Substitutions in a nanobody against an Allobaculum stress response protein

The target was an Asp23/Gls24 family envelope stress response protein from Allobaculum, possibly a single domain of it.

Target sequence: MSNQTSAMKVTDQYGSIVYNRSVFSAIARNVIDESKDVEVAESSKVFHADKLSWIEDGKLYISIPVRLGVNANVTDLCAALQNKIYESIEYMTDYKPESIEIQVVGFIF

Starting nanobody, numbered sequentially rather than by an antibody scheme: QVQLQESGGGLVQAGGSLRLSCAASGTINRFNPMGWYRQAPGKEREFVATITVFGRTHYADSVKGRFTISRDNAKNTVYLQMNSLKPEDTAVYYCAVLGVASREPKYWGQGTQVTVSS

Predicted complex (target, then binder):
Amino acid sequence: MSNQTSAMKVTDQYGSIVYNRSVFSAIARNVIDESKDVEVAESSKVFHADKLSWIEDGKLYISIPVRLGVNANVTDLCAALQNKIYESIEYMTDYKPESIEIQVVGFIF
Amino acid sequence: QVQLQESGGGLVQAGGSLRLSCAASGTINRFNPMGWYRQAPGKEREFVATITVFGRTHYADSVKGRFTISRDNAKNTVYLQMNSLKPEDTAVYYCAVLGVASREPKYWGQGTQVTVSS
Repeated sequence: MSNQTSAMKVTDQYGSIVYNRSVFSAIARNVIDESKDVEVAESSKVFHADKLSWIEDGKLYISIPVRLGVNANVTDLCAALQNKIYESIEYMTDYKPESIEIQVVGFIF
Repeated sequence: QVQLQESGGGLVQAGGSLRLSCAASGTINRFNPMGWYRQAPGKEREFVATITVFGRTHYADSVKGRFTISRDNAKNTVYLQMNSLKPEDTAVYYCAVLGVASREPKYWGQGTQVTVSS
């Protein structure tokens, strides 16, 4: 069983900066909140606020259940969301997610 | 809504220093980066520096090593320490709040004039 932690560590000249995994979840949710034609599916059976991100063997994983606008191109929108989440986390923390999963669980009519 | 208020601009001789401040008020409770942009007469507004809520900084090549951006999260205030100023740094300096995803300015301050004499 791999050693799973709740935080990522970034070393600086004074020691380290420790990012709790909830930080990465919050960044991802903020990206979705800024995006058109998508919402976090908080009322879905697959939504677990404490499981939107996790760290396994020093690698960051993100999985967000979403609803998409009924007229959205699913493939294009999800790829754009993955890219924006990746870039935002790297920009804000200098950490690179290993995997970003967008779980399409429904639509916004 | 977000309101941004810059201060600290003025006239300074080349080689001198200034420290700009920008206090943000309103409903700022997001992970939005903050930054500084500048606009010289007859030129387009250009990027100077940004800082994230976690302290990660980004600088334009033209100011790297001379300018330092910092942030006081408790006061929602961002600062720009400008050292070794040159006449080409003369511009109106604008504070901005950037989008988390877009990383483009969403809200602007009114600007503060910085004039560097030779």

All structures and outcomes here were computed, not measured in an assay.

Mutant 1. Under Thr52Val/His58Tyr/Arg103Met, predicted affinity for the target went up. In CDR2, Val52 kept threonine's packing against target Tyr91 and Met92 without its hydrogen bond, while Tyr58 added a hydrogen bond to the Tyr91 backbone. In CDR3, Met103 gave up arginine's salt bridge to target Glu87 and lay against Ser88, Tyr91 and Met92. Elsewhere, binder Lys106 formed a salt bridge with target Glu34. Greasier side chains may have suited the Tyr91 and Met92 patch, though no substitution could be credited alone. This mutant became the baseline.

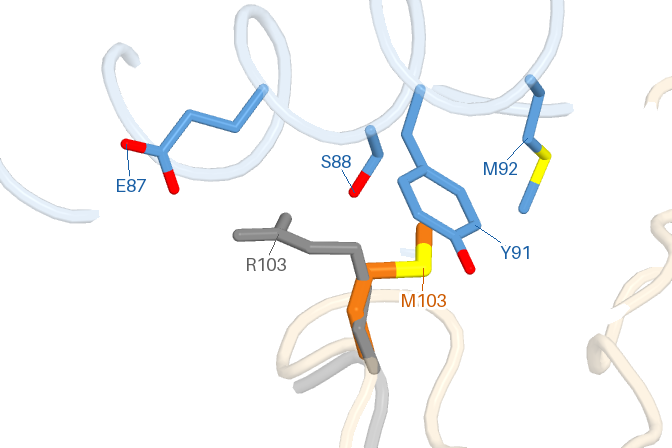
Arg103Met beside target Glu87, Ser88, Tyr91 and Met92, with the old side chain gray, the new one orange and target residues blue. Throughout, dashed lines are the polar contacts of just the one model drawn; the discussion ignores those that don't recur across predictions.

Mutant 2. Swapped into the baseline, Ala101Tyr severely impaired predicted binding. This CDR3 alanine had sat against target Val31 and Lys84, its backbone hydrogen bonded to Glu34. The mutant could not be placed reliably on the target, and a tyrosine ring was probably too large for the space. Ala101 stayed.

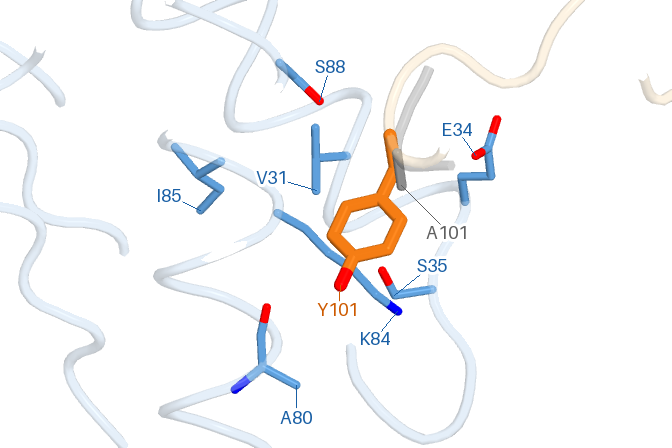
Ala101Tyr laid onto the baseline's pose, near target Val31, Glu34, Lys84 and Ser88.

Mutant 3. With Phe31Leu/Tyr58Arg/Met103Arg installed, the nanobody was predicted to be an inferior binder. Phe31 in CDR1 had covered target Ala26, Ile27 and Asn30, while Tyr58 and Met103 had both touched target Tyr91. Two arginines may have been poor replacements beside that ring, but the mutant's position was too uncertain to assign blame. The baseline stood.

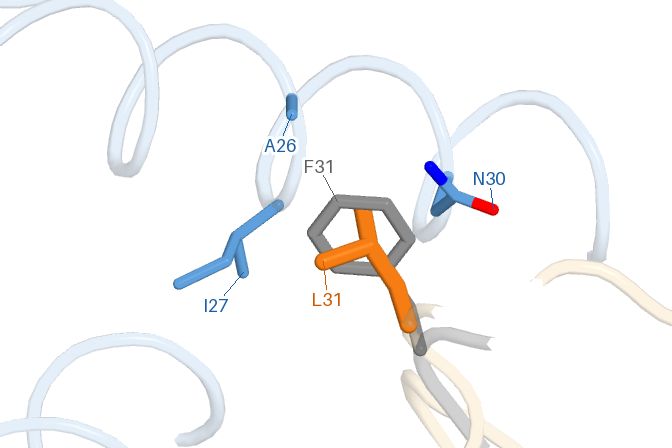
Phe31Leu beside target Ala26, Ile27 and Asn30.

Mutant 4. The modeled complex suggested that Arg56Pro greatly loosened binding. Arg56 in CDR2 had formed a salt bridge with target Asp94, in a loop, and a hydrogen bond to the backbone of target Tyr91. Proline can supply neither and also constrains the backbone, which may explain why no dependable binding arrangement emerged. Arg56 was retained.

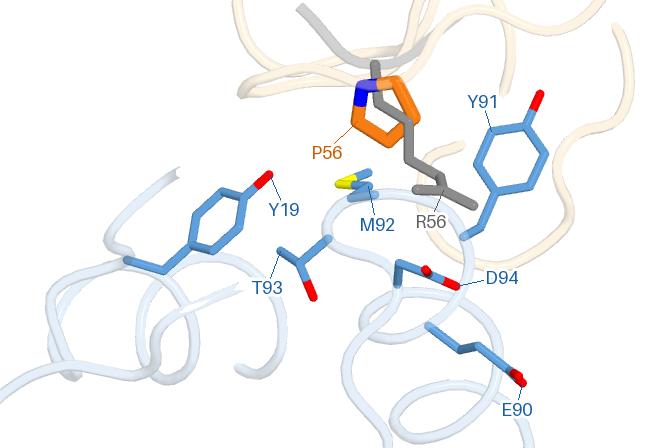
Arg56Pro laid onto the baseline's pose, near target Tyr91, Met92, Thr93 and Asp94.

Mutant 5. Under Val52Ile, predicted affinity fell sharply. Val52 had rested against target Tyr91 and Met92, and the isoleucine mutant had no trustworthy placement. Isoleucine is just as nonpolar but one carbon larger, so the likeliest reading was a tight fit with little room to spare. Valine stayed.

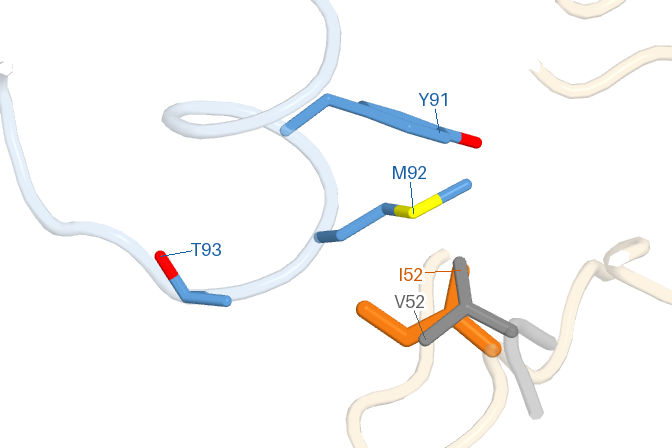
Val52Ile beside target Tyr91, Met92 and Thr93.

Mutant 6. Introducing Gly99Ser/Val100Leu into CDR3 boosted predicted binding. Gly99 had only grazed target Glu34, whereas Ser99 hydrogen bonded to it, as binder Asn32 now did too. Leu100 kept valine's contacts with target Asn30 and Met92 and its backbone bond to Glu34, but lost the Val31 contact and the backbone bond to Ser88. Binder Pro33 and Ala101 also shed some packing. Better hydrogen bonding to the Glu34 carboxylate may have outweighed these losses, although the substitutions were not separated. Both entered the baseline.

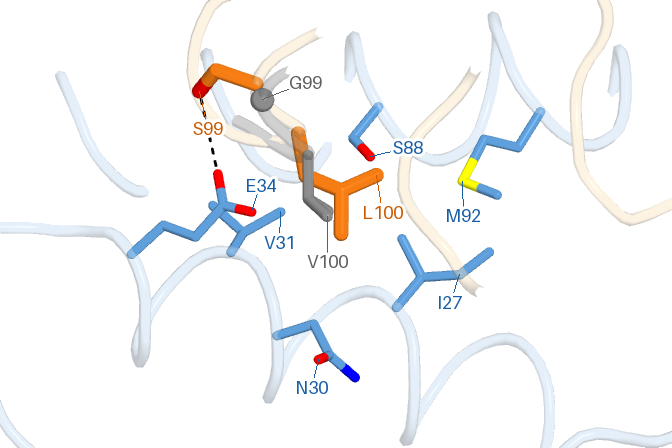
Gly99Ser/Val100Leu near target Asn30, Val31, Glu34, Ser88 and Met92.

Mutant 7. With Met103Trp installed, the nanobody was predicted to be a far poorer binder. Methionine had fitted against target Ser88 and Tyr91, while the tryptophan mutant could not be positioned with confidence. A broad, rigid indole presumably could not follow the helix surface as a slimmer chain did. The baseline was unchanged.

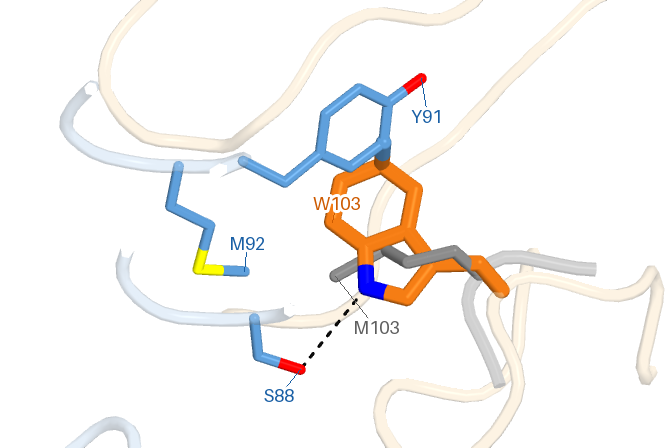
Met103Trp beside target Ser88, Tyr91 and Met92.

Mutant 8. Modeling indicated that Arg56Glu/Met103Val weakened binding greatly. Glu56 replaced the salt-bridge partner of target Asp94 with a like charge, and Val103 shortened the chain that had reached target Ser88 and Tyr91. Either repulsion or lost packing could have been responsible, and no reliable complex was available to distinguish them. Neither substitution was kept.

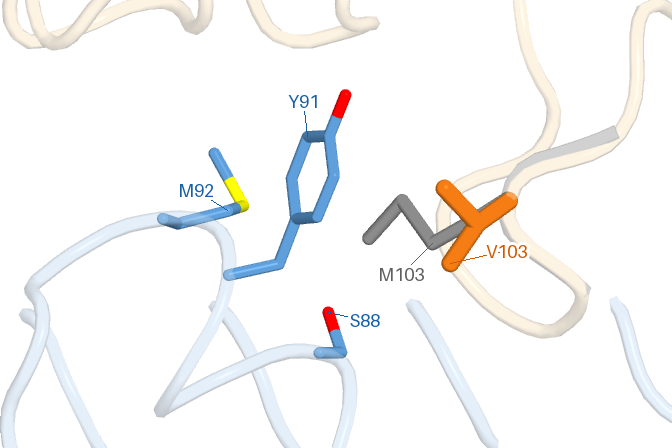
Met103Val laid onto the baseline's pose, near target Ser88, Tyr91 and Met92.

Mutant 9. Under Phe31Leu alone, predicted affinity rose. Leucine touched only target Asn30, where phenylalanine had also reached Ala26 and Ile27, but binder Leu100 gained a backbone hydrogen bond to target Ser88. The smaller side chain may have let CDR3 settle more favorably. This cast suspicion on the arginines in mutant 3, although the baseline had changed since then. Leu31 was carried forward.

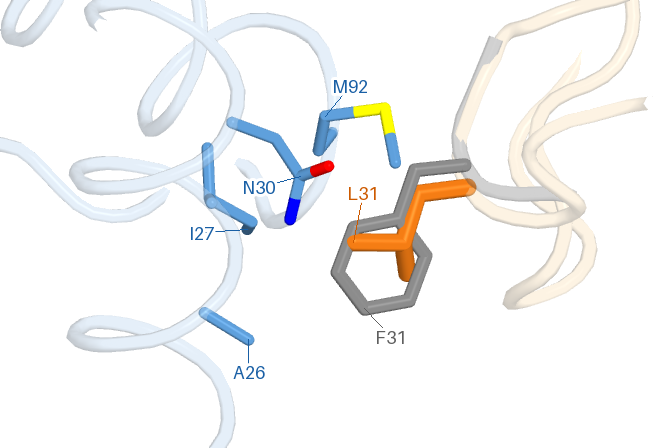
Phe31Leu near target Ala26, Ile27, Asn30 and Met92.

Mutant 10. Swapped into the baseline, Pro33Ala/Arg56Gln/Leu100Ile badly impaired predicted binding. Pro33 in CDR1 had touched target Tyr91 and Met92, Arg56 had paired with target Asp94, and Leu100 had lain against target Asn30 and Met92. The substitutions removed a ring, neutralized a charge and moved a branch point. With the mutant's placement uncertain, their effects could not be untangled. All were discarded.

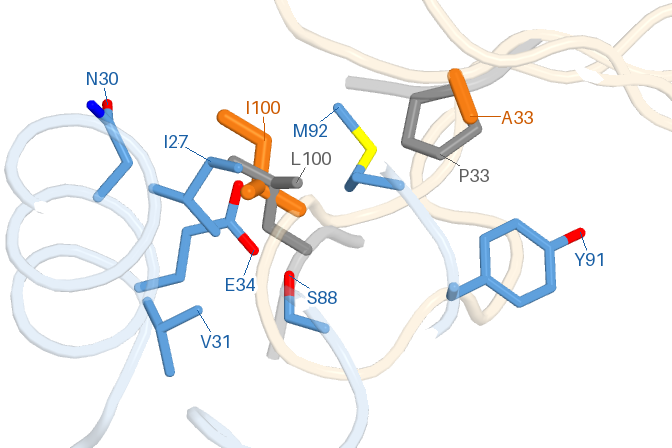
Pro33Ala/Leu100Ile laid onto the baseline's pose, near target Asn30, Glu34, Tyr91 and Met92.

Mutant 11. With Thr50His/Leu98Glu installed, the expected result was a much weaker binder. Thr50 in CDR2 had hydrogen bonded to target Tyr91, which Leu98 in CDR3 only brushed. No convincing complex emerged. Histidine may have crowded the tyrosine, or glutamate may have brought an unwelcome charge near it. The baseline stood.

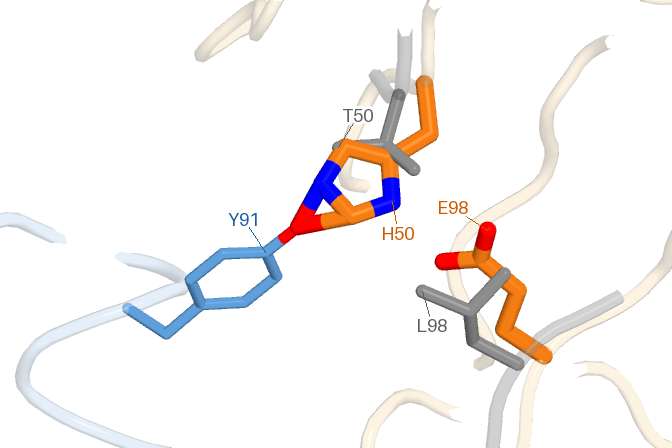
Thr50His/Leu98Glu beside target Tyr91.

Mutant 12. The modeled complex suggested that Leu100Gly loosened binding substantially. Glycine preserved the backbone hydrogen bonds to target Glu34 and Ser88 but lost leucine's packing against Asn30 and Met92. Binder Leu31 also let go of target Asn30, while binder Asn32 gained a hydrogen bond to it. Backbone bonds apparently could not compensate for the missing nonpolar side chain, and glycine may also have made the loop floppier. Leu100 stayed.

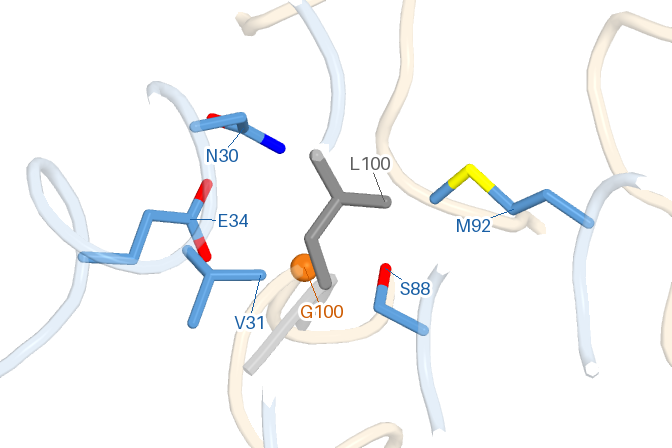
Leu100Gly near target Asn30, Val31, Glu34, Ser88 and Met92.

Mutant 13. Under Phe54Gly/Leu98Gly/Leu100Met, predicted affinity dropped steeply. Phe54 in CDR2 had spanned target Tyr19, Val23, Met92 and Thr93, so removing its ring was an obvious suspect. However, Gly98 could have slackened CDR3, and Met100 changed the shape presented to target Asn30 and Met92. The mutant had no dependable placement to settle the question and was dropped.

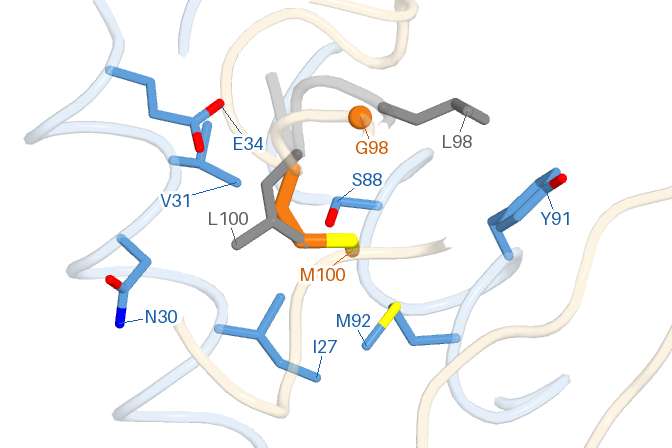
Leu98Gly/Leu100Met laid onto the baseline's pose, near target Asn30, Glu34, Tyr91 and Met92.

Mutant 14. Introducing Leu31Thr/Tyr58Met/Leu100Val strongly impaired predicted binding. Thr31 hydrogen bonded to target Asn30 and touched Ala26, and Val100 added packing against target Val31 and Glu34. Met58, however, lacked tyrosine's bond to the backbone of target Tyr91, and binder Pro33 and Thr50 both lost hold of that residue. The weakened grip on Tyr91 plausibly outweighed the new contacts elsewhere, though no single substitution was isolated. The baseline remained.

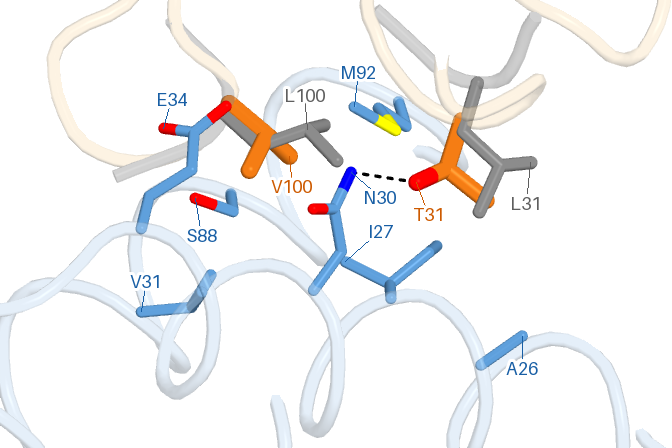
Leu31Thr/Leu100Val near target Ala26, Asn30, Val31, Glu34 and Met92.

Mutant 15. With Val52Ser installed, the nanobody was predicted to bind far less well. Serine hydrogen bonded to the backbone of target Met92, as the original threonine had, but lacked the Tyr91 packing that both threonine and valine provided. Binder Arg56 also lost its bond to the backbone of target Tyr91. Together with the isoleucine result, this pointed to a space sized for a small branched side chain. Val52 was retained.

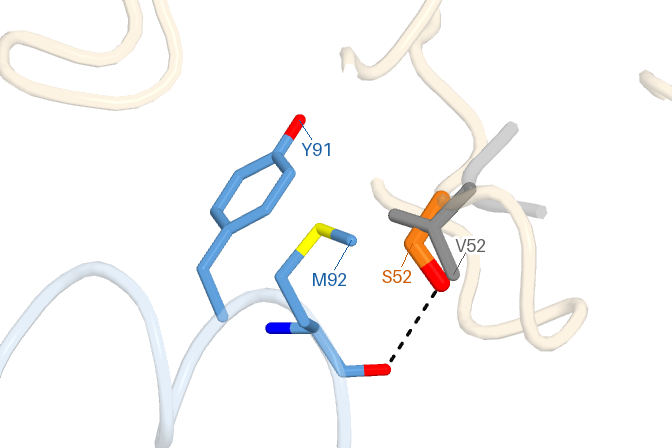
Val52Ser beside target Tyr91 and Met92.

Mutant 16. Modeling indicated that Ser99Asn loosened binding. Asparagine made only glancing contact with target Glu34, where serine had hydrogen bonded, and binder Ala101 lost its backbone bond to the same glutamate. Although an amide can donate hydrogen bonds, the short hydroxyl seemed better placed to do so here. Ser99 stayed.

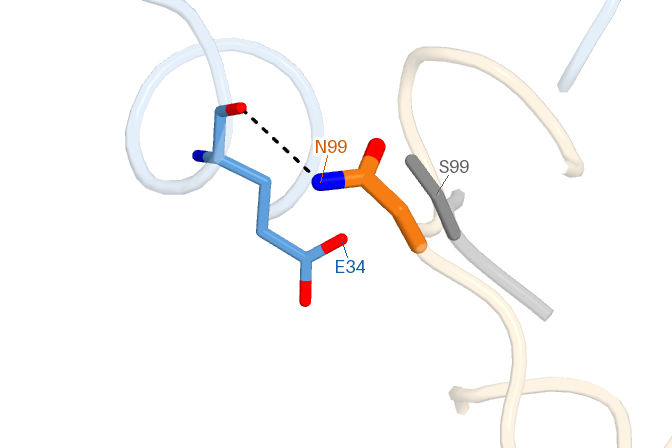
Ser99Asn beside target Glu34.

Mutant 17. Under Met103Leu, predicted affinity increased. Leucine kept the contact with target Tyr91 and exchanged those with Ser88 and Met92 for one with Glu87. The contacts alone did not explain the gain, but a less flexible chain of similar size may have paid a smaller cost to settle against the ring. Leu103 joined the baseline.

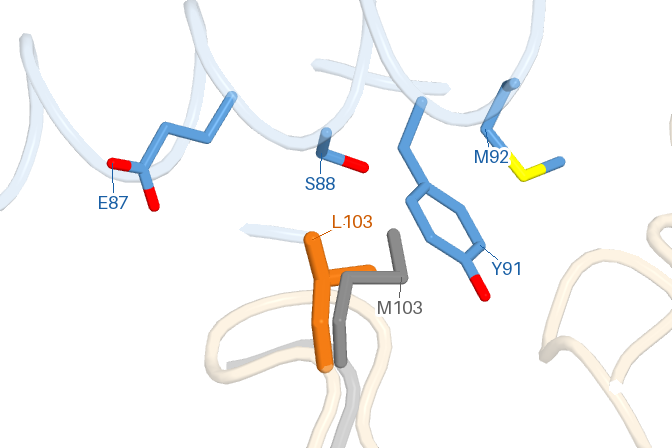
Met103Leu beside target Glu87, Ser88, Tyr91 and Met92.

Mutant 18. Swapped into the baseline, Arg30Glu left predicted binding essentially unaltered. Neither side chain at this CDR1 position made a lasting contact with the target, which probably explained why reversing the charge mattered so little. Neighboring Leu31 picked up a contact with target Met92, to no clear benefit. Arg30 was kept.

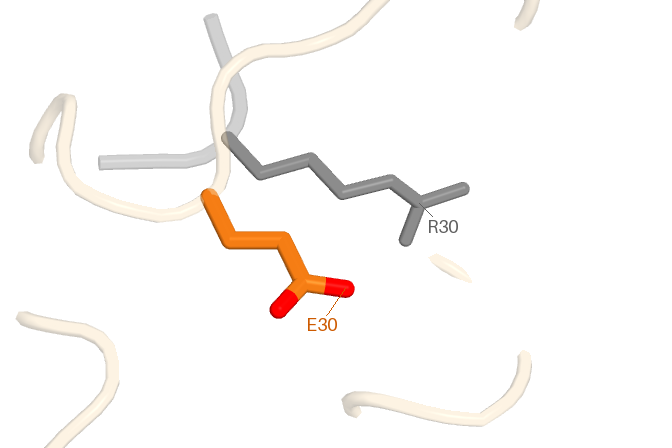
Arg30Glu, with no target residue near enough to be drawn.

The best design overall was mutant 17, carrying Phe31Leu/Thr52Val/His58Tyr/Gly99Ser/Val100Leu/Arg103Leu. It was predicted to bind far better than the starting nanobody, although confidence in its modeled interface was only moderate.

Final sequence: QVQLQESGGGLVQAGGSLRLSCAASGTINRLNPMGWYRQAPGKEREFVATIVVFGRTYYADSVKGRFTISRDNAKNTVYLQMNSLKPEDTAVYYCAVLSLASLEPKYWGQGTQVTVSS

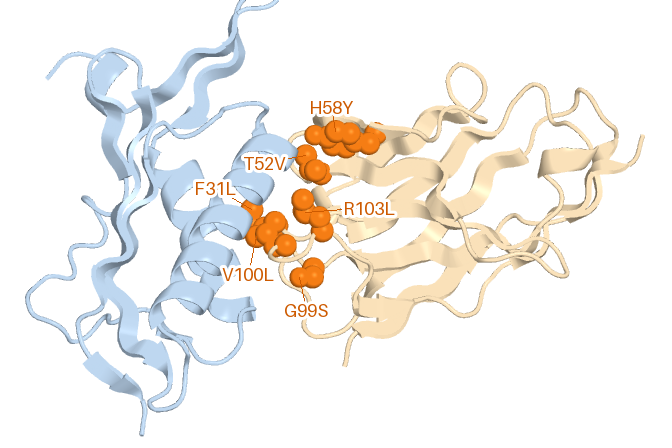
The whole final complex, with the target pale blue, the binder pale orange and side chains that differ from the start as orange spheres.

The predictions favored a close, largely nonpolar fit around target Tyr91 and Met92. That meant a small branched valine at binder position 52, a medium aliphatic side chain at 103, preferably leucine, and a nonpolar side chain at 100, where leucine bridged the target's helices. Binder Pro33, Thr50 and Tyr58 also gathered around target Tyr91, and Phe54 extended the patch toward target Tyr19 and Val23, though these were changed only in combinations. At binder position 31, beside target Asn30, leucine was preferred to phenylalanine.

Polar contacts flanked this patch. The predictions favored serine at binder position 99, joining Asn32 and the backbones of Leu100 and Ala101 in bonding to target Glu34. They also favored arginine at 56, facing target Asp94, since every mutant lacking it fared much worse.

The substitutions to avoid, on these predictions, were bulky aromatics at binder positions 101 and 103, isoleucine or serine at 52, glycine at 100, asparagine at 99 and proline at 56. New contacts elsewhere appeared to be a poor trade for a looser hold on target Tyr91.